# Mutating a minibinder against the chemotaxis protein CheX

The target was CheX, a chemotaxis protein from a Magnetococcales bacterium; the sequence used may cover just one domain. Its binding site consisted mostly of β-strands, with adjoining loops, and offered both nonpolar side chains and backbone groups available for hydrogen bonding.

Target sequence: MIDSLLAALSEAVIEIAQTMLFIEIAVGPSRVQGELQNADVSAVVGYGGGLNGGLRLGGSLEVALRLAGALVGEPRIAWDQELEDAFGEMANMIAGGVQSRVEATLGPITLTPPMVIQGKNHQITGQQPSSRLCQDFEIDGVVFFCEIYFTLPA

Starting binder, 91 residues: VEYEVEVSDDTTVITADLENEDGQKFRLRMTVSDDEVVIESNFLRVTLPSDTEFDEIYKIIKPLLRNFQYFDPDLTEEDIEEIADMFIDAI

Computed backbone of the complex, before any changes:
């Protein structure tokens, strides 16, 4: 299951970068049960049903500006509500892409609305013991990551 | 909304408890120490450096409170701002 979730995650991010952001990205290292990732901006979407947990899109303010700017169609230098909404929507699209790739195996999955959190060098965890996987990506040499945390079926 | 502040050994804990019409309970708790600021809801734990500015803390508290609107649609943006202000004023 871990390998299929990592594949679904990578494929979803690549597809969204190509079709919605119109950017080239590189796939970096992945981690399973790695160290908690620091970020300046995170967008979080919750999963329920066949997969319980969430998805976190995160990175520095610099990479968040690049990603959100690409989604709104123009380069930006200052964070605002429009970019915050765009970053949340990017996380929502990625979460939906993962959902669509794994529902045949895991059963129906529900998503929560995205939640965008901004704070220098923050970490986010779930409130329960959980499995975690994280995939790094690069846009023009600047790293961002996407992380899935989930509980194992009883 | 029930609001509580506890000071212990250079640690301040601020807790807000909310309850919807169905009796479901939601908690927001902030723990401020020399090393870090921790903000927790029922679903997430956010950890920040201890030198995080109040404006940044405010920007984390508000989305976490908006997450509670999913369970309590009568919770207004004005209510969220008032609760967030209470958290910041306690530190």
């Amino acid at each position: 299951m871990i390998d299929s979730l990592l594949a679904a995650l990578s494929e979803a991010v690549i597809e969204i970068a190509q079709t919605m952001l119109f950017i080239e990205i590189a796939v970096g290292p992945s981690r399973v049960q790695g160290e908690l990732q620091n970020a300046d901006v995170s967008a979080v979407v919750g999963y329920g049903g066949g997969l319980n947990g969430g998805l976190r899109l995160g990175g520095s303010l610099e990479v968040a500006l690049r990603l959100a700017g690409a989604l709104v169609g123009e380069p930006r230098i200052a964070w605002d509500q429009e970019l915050e909404d765009a970053f949340g929507e990017m996380a929502n699209m990625i979460a939906g892409g993962v959902q669509s790739r794994v529902e045949a195996t895991l059963g129906p999955i529900t998503l929560t609305p995205p939640m965008v959190i901004q704070g220098k060098n923050h970490q986010i965890t779930g409130q329960q013991p959980s499995s975690r996987l994280c995939q790094d990506f690069e846009i023009d040499g600047v790293v961002f990551f996407c992380e899935i945390y989930f509980t194992l079926p009883a | 909304v029930e609001y509580e502040v506890e000071v212990s050994d250079d640690t301040t804990v601020i807790t807000a408890d909310l309850e919807n019409e169905d009796g479901q309970k939601f908690r927001l708790r902030m723990t401020v120490s020399d090393d870090e600021v921790v903000i927790e809801s029922n679903f997430l734990r956010v950890t920040l450096p201890s030198d995080t500015e109040f404006d940044e803390i405010y920007k984390i508290i508000k989305p976490l409170l908006r997450n509670f609107q999913y369970f309590d649609p009568d919770l207004t943006e004005e209510d969220i701002e008032e609760i967030a202000d209470m958290f910041i004023d306690a530190i």

All structures and outcomes here were computed rather than measured, so every effect on binding is a prediction.

In the starting model, the binder's fifth strand ran alongside the target, with binder R45 and T47 pairing backbone to backbone with target T125 and Q123. The loop before that strand reached target Q127, and the binder's first helix lay over target M115 and I117. Each candidate was compared with the template, meaning the best design up to that point. All mutations were in the binder.

## I14→A

Predicted affinity was essentially unchanged by I14→A. The position lay in the binder's second strand, and neither isoleucine nor alanine kept up any contact with the target, which probably explains the indifference. The starting design remained the template.

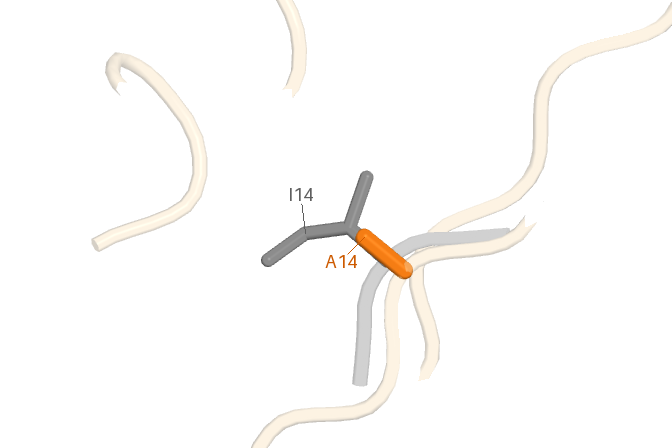
I14→A, with no target residue near enough to draw; close-ups show the old side chain in gray, the new one in orange and target residues in blue. These views use one predicted model apiece and draw its polar contacts as dashes; the discussion ignores those that don't recur across predictions.

## S41→Y + V46→T

With S41→Y + V46→T, predicted binding was much weaker. Binder S41 had made a backbone hydrogen bond from the loop to target Q127, and V46, in the fifth strand, had rested against target I124. The candidate could not be placed reliably on the target, so its new contacts were unknown. Threonine has valine's shape but swaps a methyl for a hydroxyl, which may suit a nonpolar neighbor poorly. The bulky tyrosine could also have been responsible. Neither was kept.

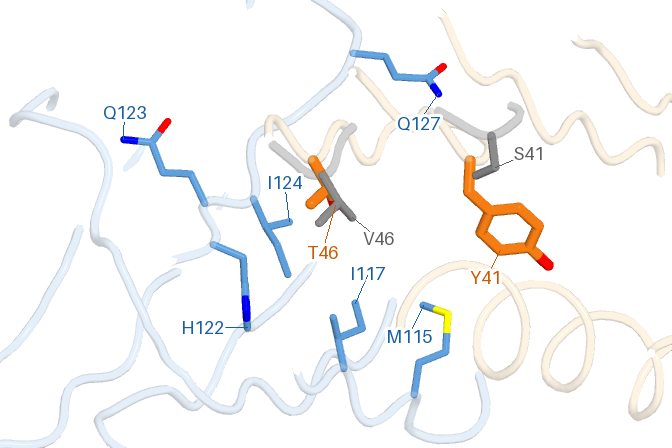
S41→Y + V46→T, with target residues including I117, I124 and Q127.

## V46→A

V46→A alone was computed to be unfavorable. Where valine had packed against target I124, alanine only grazed I124 and Q123. Nearby, binder L44 moved from target M115 toward I117 and I124, and binder K59 met target Q118. These adjustments apparently did not make up for the lost methyl groups, suggesting that position 46 needed enough nonpolar bulk to reach the target. Valine stayed.

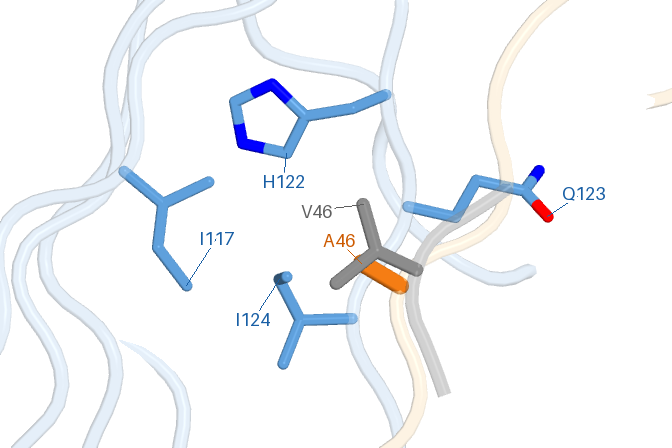
V46→A, with target I117, H122, Q123 and I124.

## R45→S + V46→S

Predicted affinity fell sharply for R45→S + V46→S. In the template, these strand neighbors supplied backbone pairing with target T125 and side-chain packing on target I124, respectively. No dependable model of the new complex emerged. Serine can make the same backbone bonds, but it is small and polar, and at position 46 it probably offered I124 little. That reading fit the alanine result, although the two mutations could not be separated. The template stood.

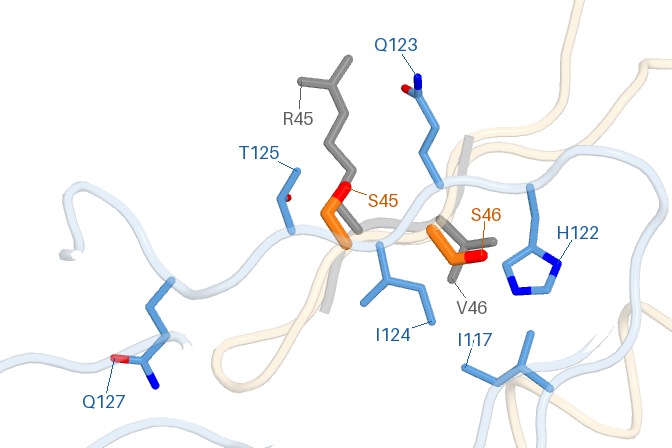
R45→S + V46→S, with target residues including I117, I124 and T125.

## V46→N + P63→E

The modelled interaction got weaker with V46→N + P63→E. Asparagine made only glancing contact with target I117, Q123 and I124. In the first helix, P63 had just brushed target M115 and V116; glutamate packed against both and I117, and hydrogen-bonded to the V116 backbone. Binder E40 also gained a hydrogen bond to target Q127. However, E63 sat close to the similarly charged target E84. Repulsion, the loss of valine's packing, or both may have outweighed the added contacts, and the pair was dropped.

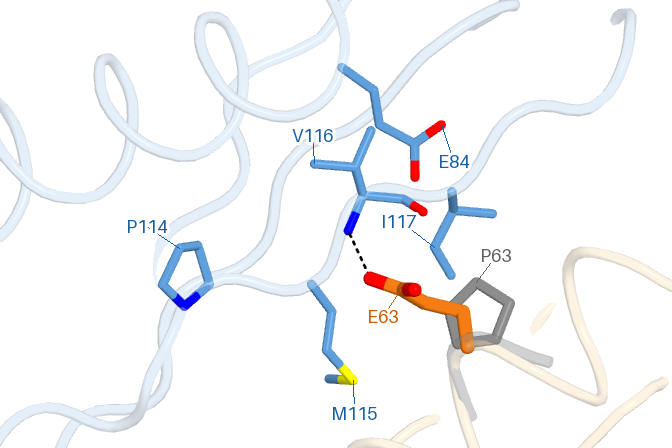
P63→E, with target E84, P114, M115, V116 and I117.

## R45→A + T47→I

Predicted binding was stronger with R45→A + T47→I. Both strand positions kept their backbone hydrogen bonds, to target T125 and Q123 respectively. The differences appeared around them: binder L44 added packing on target I124 and V46 gained packing on target I117, while binder S41 lost its bond to target Q127. The strand may have settled into a better nonpolar fit, but neither mutation could be credited alone. This candidate became the template.

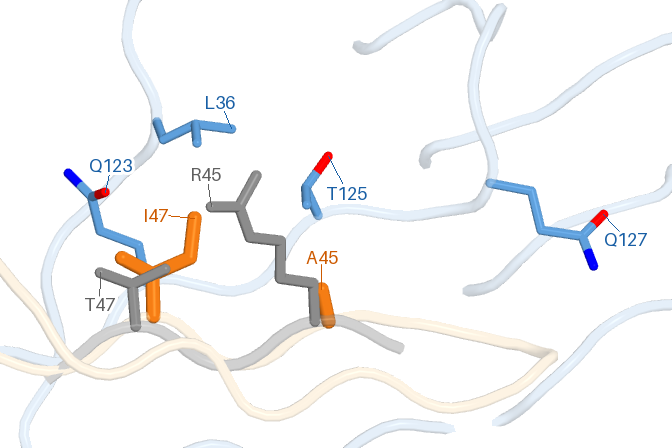
R45→A + T47→I, with target L36, Q123, T125 and Q127.

## L44→D

Predicted affinity fell with L44→D. From the end of the binder's loop, leucine had packed against target V44, M115 and I124. Aspartate gave these up to contact target Y149 and hydrogen-bond with it, while binder V46 shifted from target I117 to I124. In this template, the new polar contact seemingly did not repay the lost nonpolar packing, so leucine was retained.

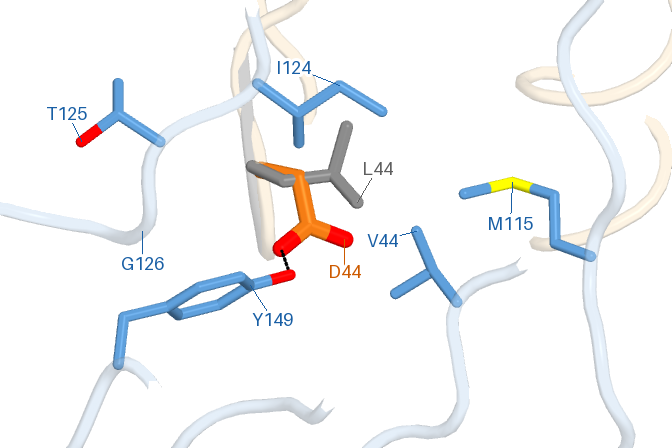
L44→D, with target residues including V44, M115, I124 and Y149.

## L44→Q + A45→W + I60→N + Y70→T

The combination L44→Q + A45→W + I60→N + Y70→T was computed to be strongly unfavorable. Binder Q44 still reached target M115 and I124 but no longer target V44, and W45 preserved the backbone pairing with target T125. In the helix, N60 stayed against target I117, as isoleucine had, and added a hydrogen bond to the target Q118 backbone. T70 scarcely reached target P113, on which tyrosine had rested. Binder V46 and I47 gained packing on target I124 and Q123. Placing polar groups against nonpolar surface was a plausible cost, though no single mutation could be blamed. None was carried forward.

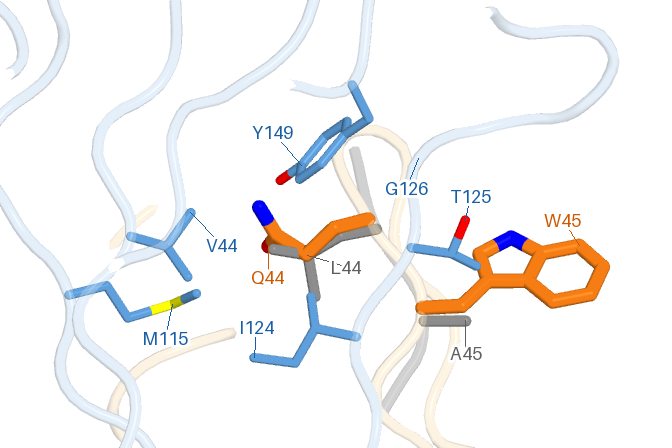
L44→Q + A45→W, with target residues including V44, M115, I124 and T125.

## V7→K + L44→D + N67→H + F87→L

For V7→K + L44→D + N67→H + F87→L, the modelled interaction got far weaker. Binder D44 again traded leucine's packing for a hydrogen bond to target Y149, and V46 lost target I117. H67, in the first helix, lay against target M115 as asparagine had. Positions 7 and 87, in the first strand and second helix, had no lasting target contact before or after. The contacts did not explain why the drop exceeded that of L44→D alone; disturbance of the binder's own fold was one possibility. The template was unchanged.

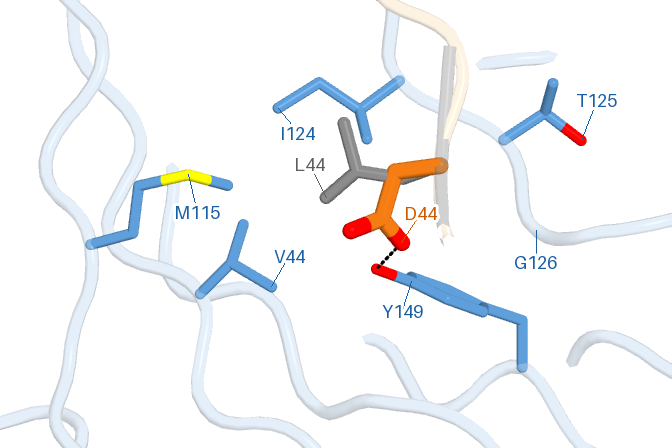
L44→D, with target V44, M115, I124, T125, G126 and Y149.

## N42→Q

N42→Q left predicted binding about level. The loop asparagine had made a backbone hydrogen bond to target Q127, whereas the longer glutamine only skimmed that residue. This bond therefore seemed to contribute little. With no clear gain, N42 stayed.

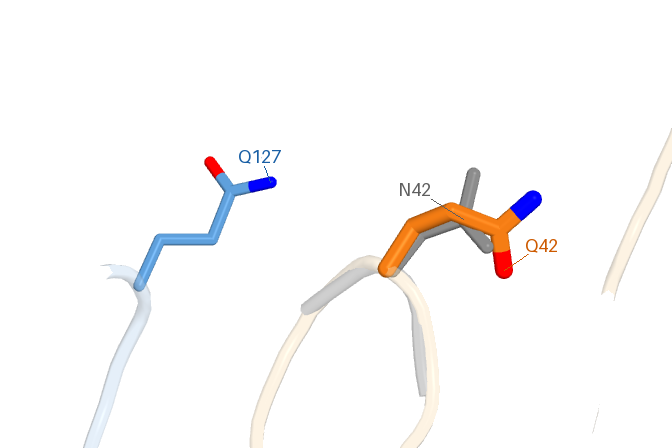
N42→Q, with target Q127.

## A45→N

A45→N was computed to be roughly neutral. Asparagine kept the strand's backbone pairing with target T125 and added another hydrogen bond to the same residue. Such a bond may merely replace one to water, which would fit the lack of benefit. The template kept alanine.

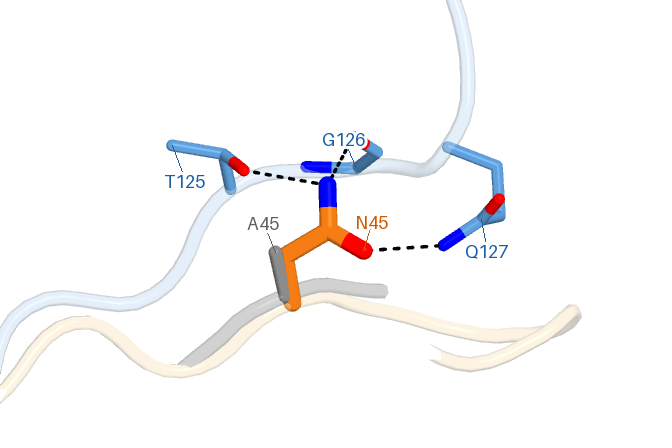
A45→N, with target T125, G126 and Q127.

## L64→K

Predicted affinity fell steeply with L64→K. Leucine had packed from the first helix onto target M115, which lysine hardly touched. Binder Y70 also lost target P113, although S41 regained its backbone bond to target Q127. A charged side chain was probably a poor partner for methionine and may have loosened the helix's seating. The mutation was discarded.

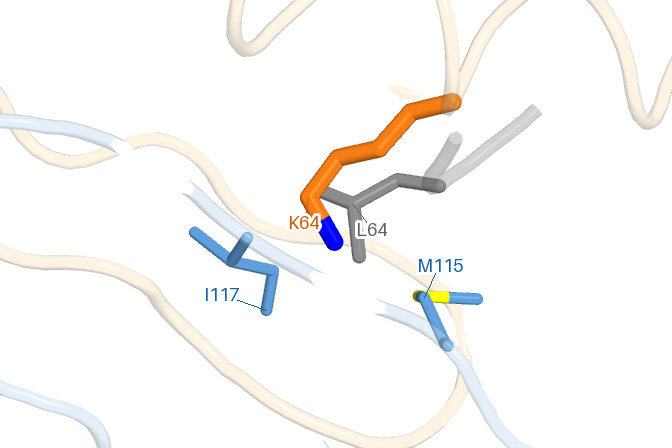
L64→K, with target M115 and I117.

## L44→Y + P63→F

Predicted binding was far weaker for L44→Y + P63→F. Binder Y44 kept target I124, left target V44 and M115, and gained packing on target G54 and a backbone bond to target Q127. F63 extended from proline's contact with target M115 to target V44 and I117 as well. Binder F43 paired with the Q127 backbone and I47 met target Q123, but V46 lost target I117. The two large rings may have crowded the site despite the new contacts. The pair was not adopted.

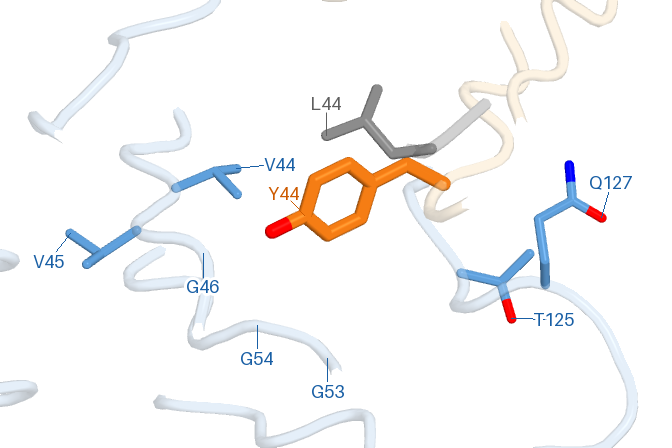
L44→Y, with target residues including V44, G54, T125 and Q127.

## I60→V

Predicted affinity rose with I60→V. The helix residue remained against target I117 despite being one carbon smaller, and binder V46 added packing on target I124. The shorter nonpolar side chain may have let the helix and strand fit together more snugly around these target isoleucines. This candidate became the template.

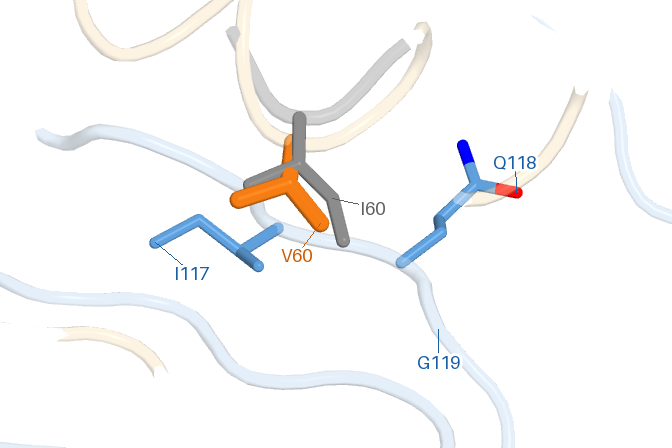
I60→V, with target I117, Q118 and G119.

## L44→D + I57→L + P63→A + L64→M

The modelled interaction got stronger with L44→D + I57→L + P63→A + L64→M. Binder D44 exchanged leucine's packing on target V44 and I124 for packing and a hydrogen bond with target Y149. In the helix, position 57 had no persistent target contact either way. P63 had rested on target V116, whereas alanine lightly touched M115, V116 and I117. M64 preserved leucine's contact with target M115.

Aspartate alone had been unfavorable in an earlier template, so its effect may have depended on its surroundings, or the other mutations may have outweighed it. Alanine suits a helix better than proline, and methionine is nonpolar yet flexible, but neither was tested alone. All four entered the template.

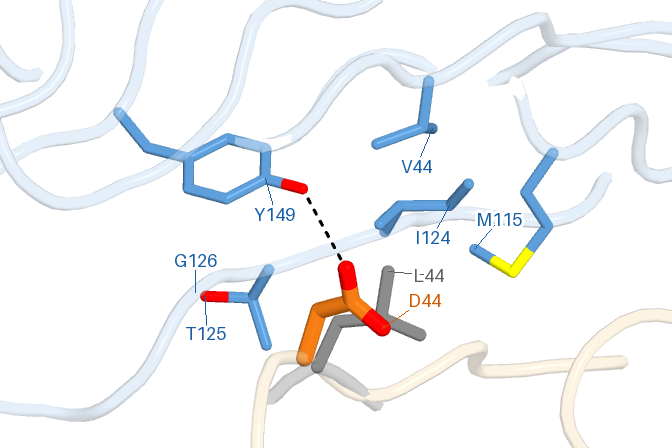
L44→D, with target Y149 and the nearby V44, M115 and I124.

## I47→V + E56→W + A63→L + Y70→R

I47→V + E56→W + A63→L + Y70→R was computed to be highly unfavorable. In the template, I47 had paired with the target Q123 backbone. Along the helix, E56 had skimmed target Q118, G119 and K120, A63 had lain lightly over target M115 to I117, and Y70 had packed on target P113. The candidate's position on the target was too uncertain to read new contacts. Added bulk at 56 and 63 or loss of the ring at 70 could have interfered, but the cause was unresolved. The template was kept.

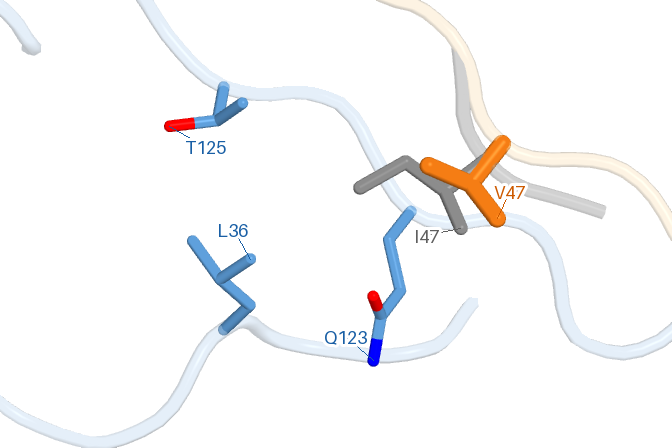
I47→V, with target L36, Q123 and T125.

## The resulting design

The best design carried L44→D + R45→A + T47→I + I57→L + I60→V + P63→A + L64→M. Its predicted binding was much stronger than that of the starting binder, and its interface was modelled with confidence.

Final sequence: VEYEVEVSDDTTVITADLENEDGQKFRLRMTVSDDEVVIESNFDAVILPSDTEFDELYKVIKAMLRNFQYFDPDLTEEDIEEIADMFIDAI

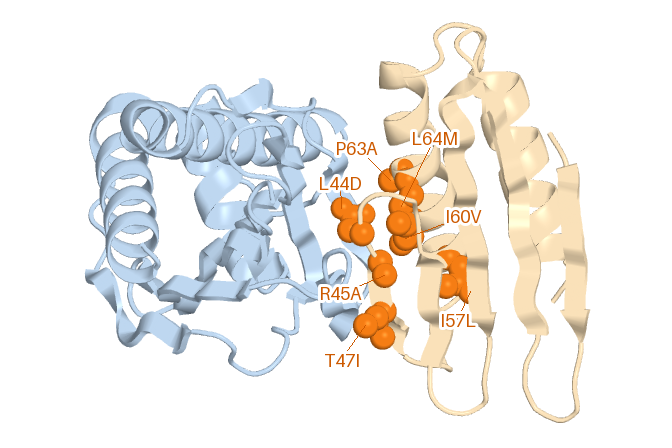
The whole final complex, with the target in pale blue, the binder in pale orange and side chains that differ from the start as orange spheres.

## What this target wants from a binder

The predictions favored a binder strand paired through its backbone with target Q123 and T125, with alanine or asparagine at 45 and isoleucine at 47. Between them, binder V46 packed against target I117, H122 and I124, and every candidate with a smaller or more polar residue there had weaker predicted binding. Binder L48 and P49 continued the interface over target G119, H122 and N121.

On the helix, the models favored moderate nonpolar side chains: valine at 60 against target I117, and leucine or methionine at 64 against target M115. The best design also kept N67 on target M115 and Y70 on target P113. At 44, leucine was preferred in isolation, and aspartate bonded to target Y149 appeared in an improved design only alongside helix mutations.

The predictions argued against lysine at 64 and, less directly because other mutations accompanied them, against bulky or acidic residues at 63. Extra hydrogen bonds did not reliably raise predicted affinity, especially when they came with a loss of nonpolar packing.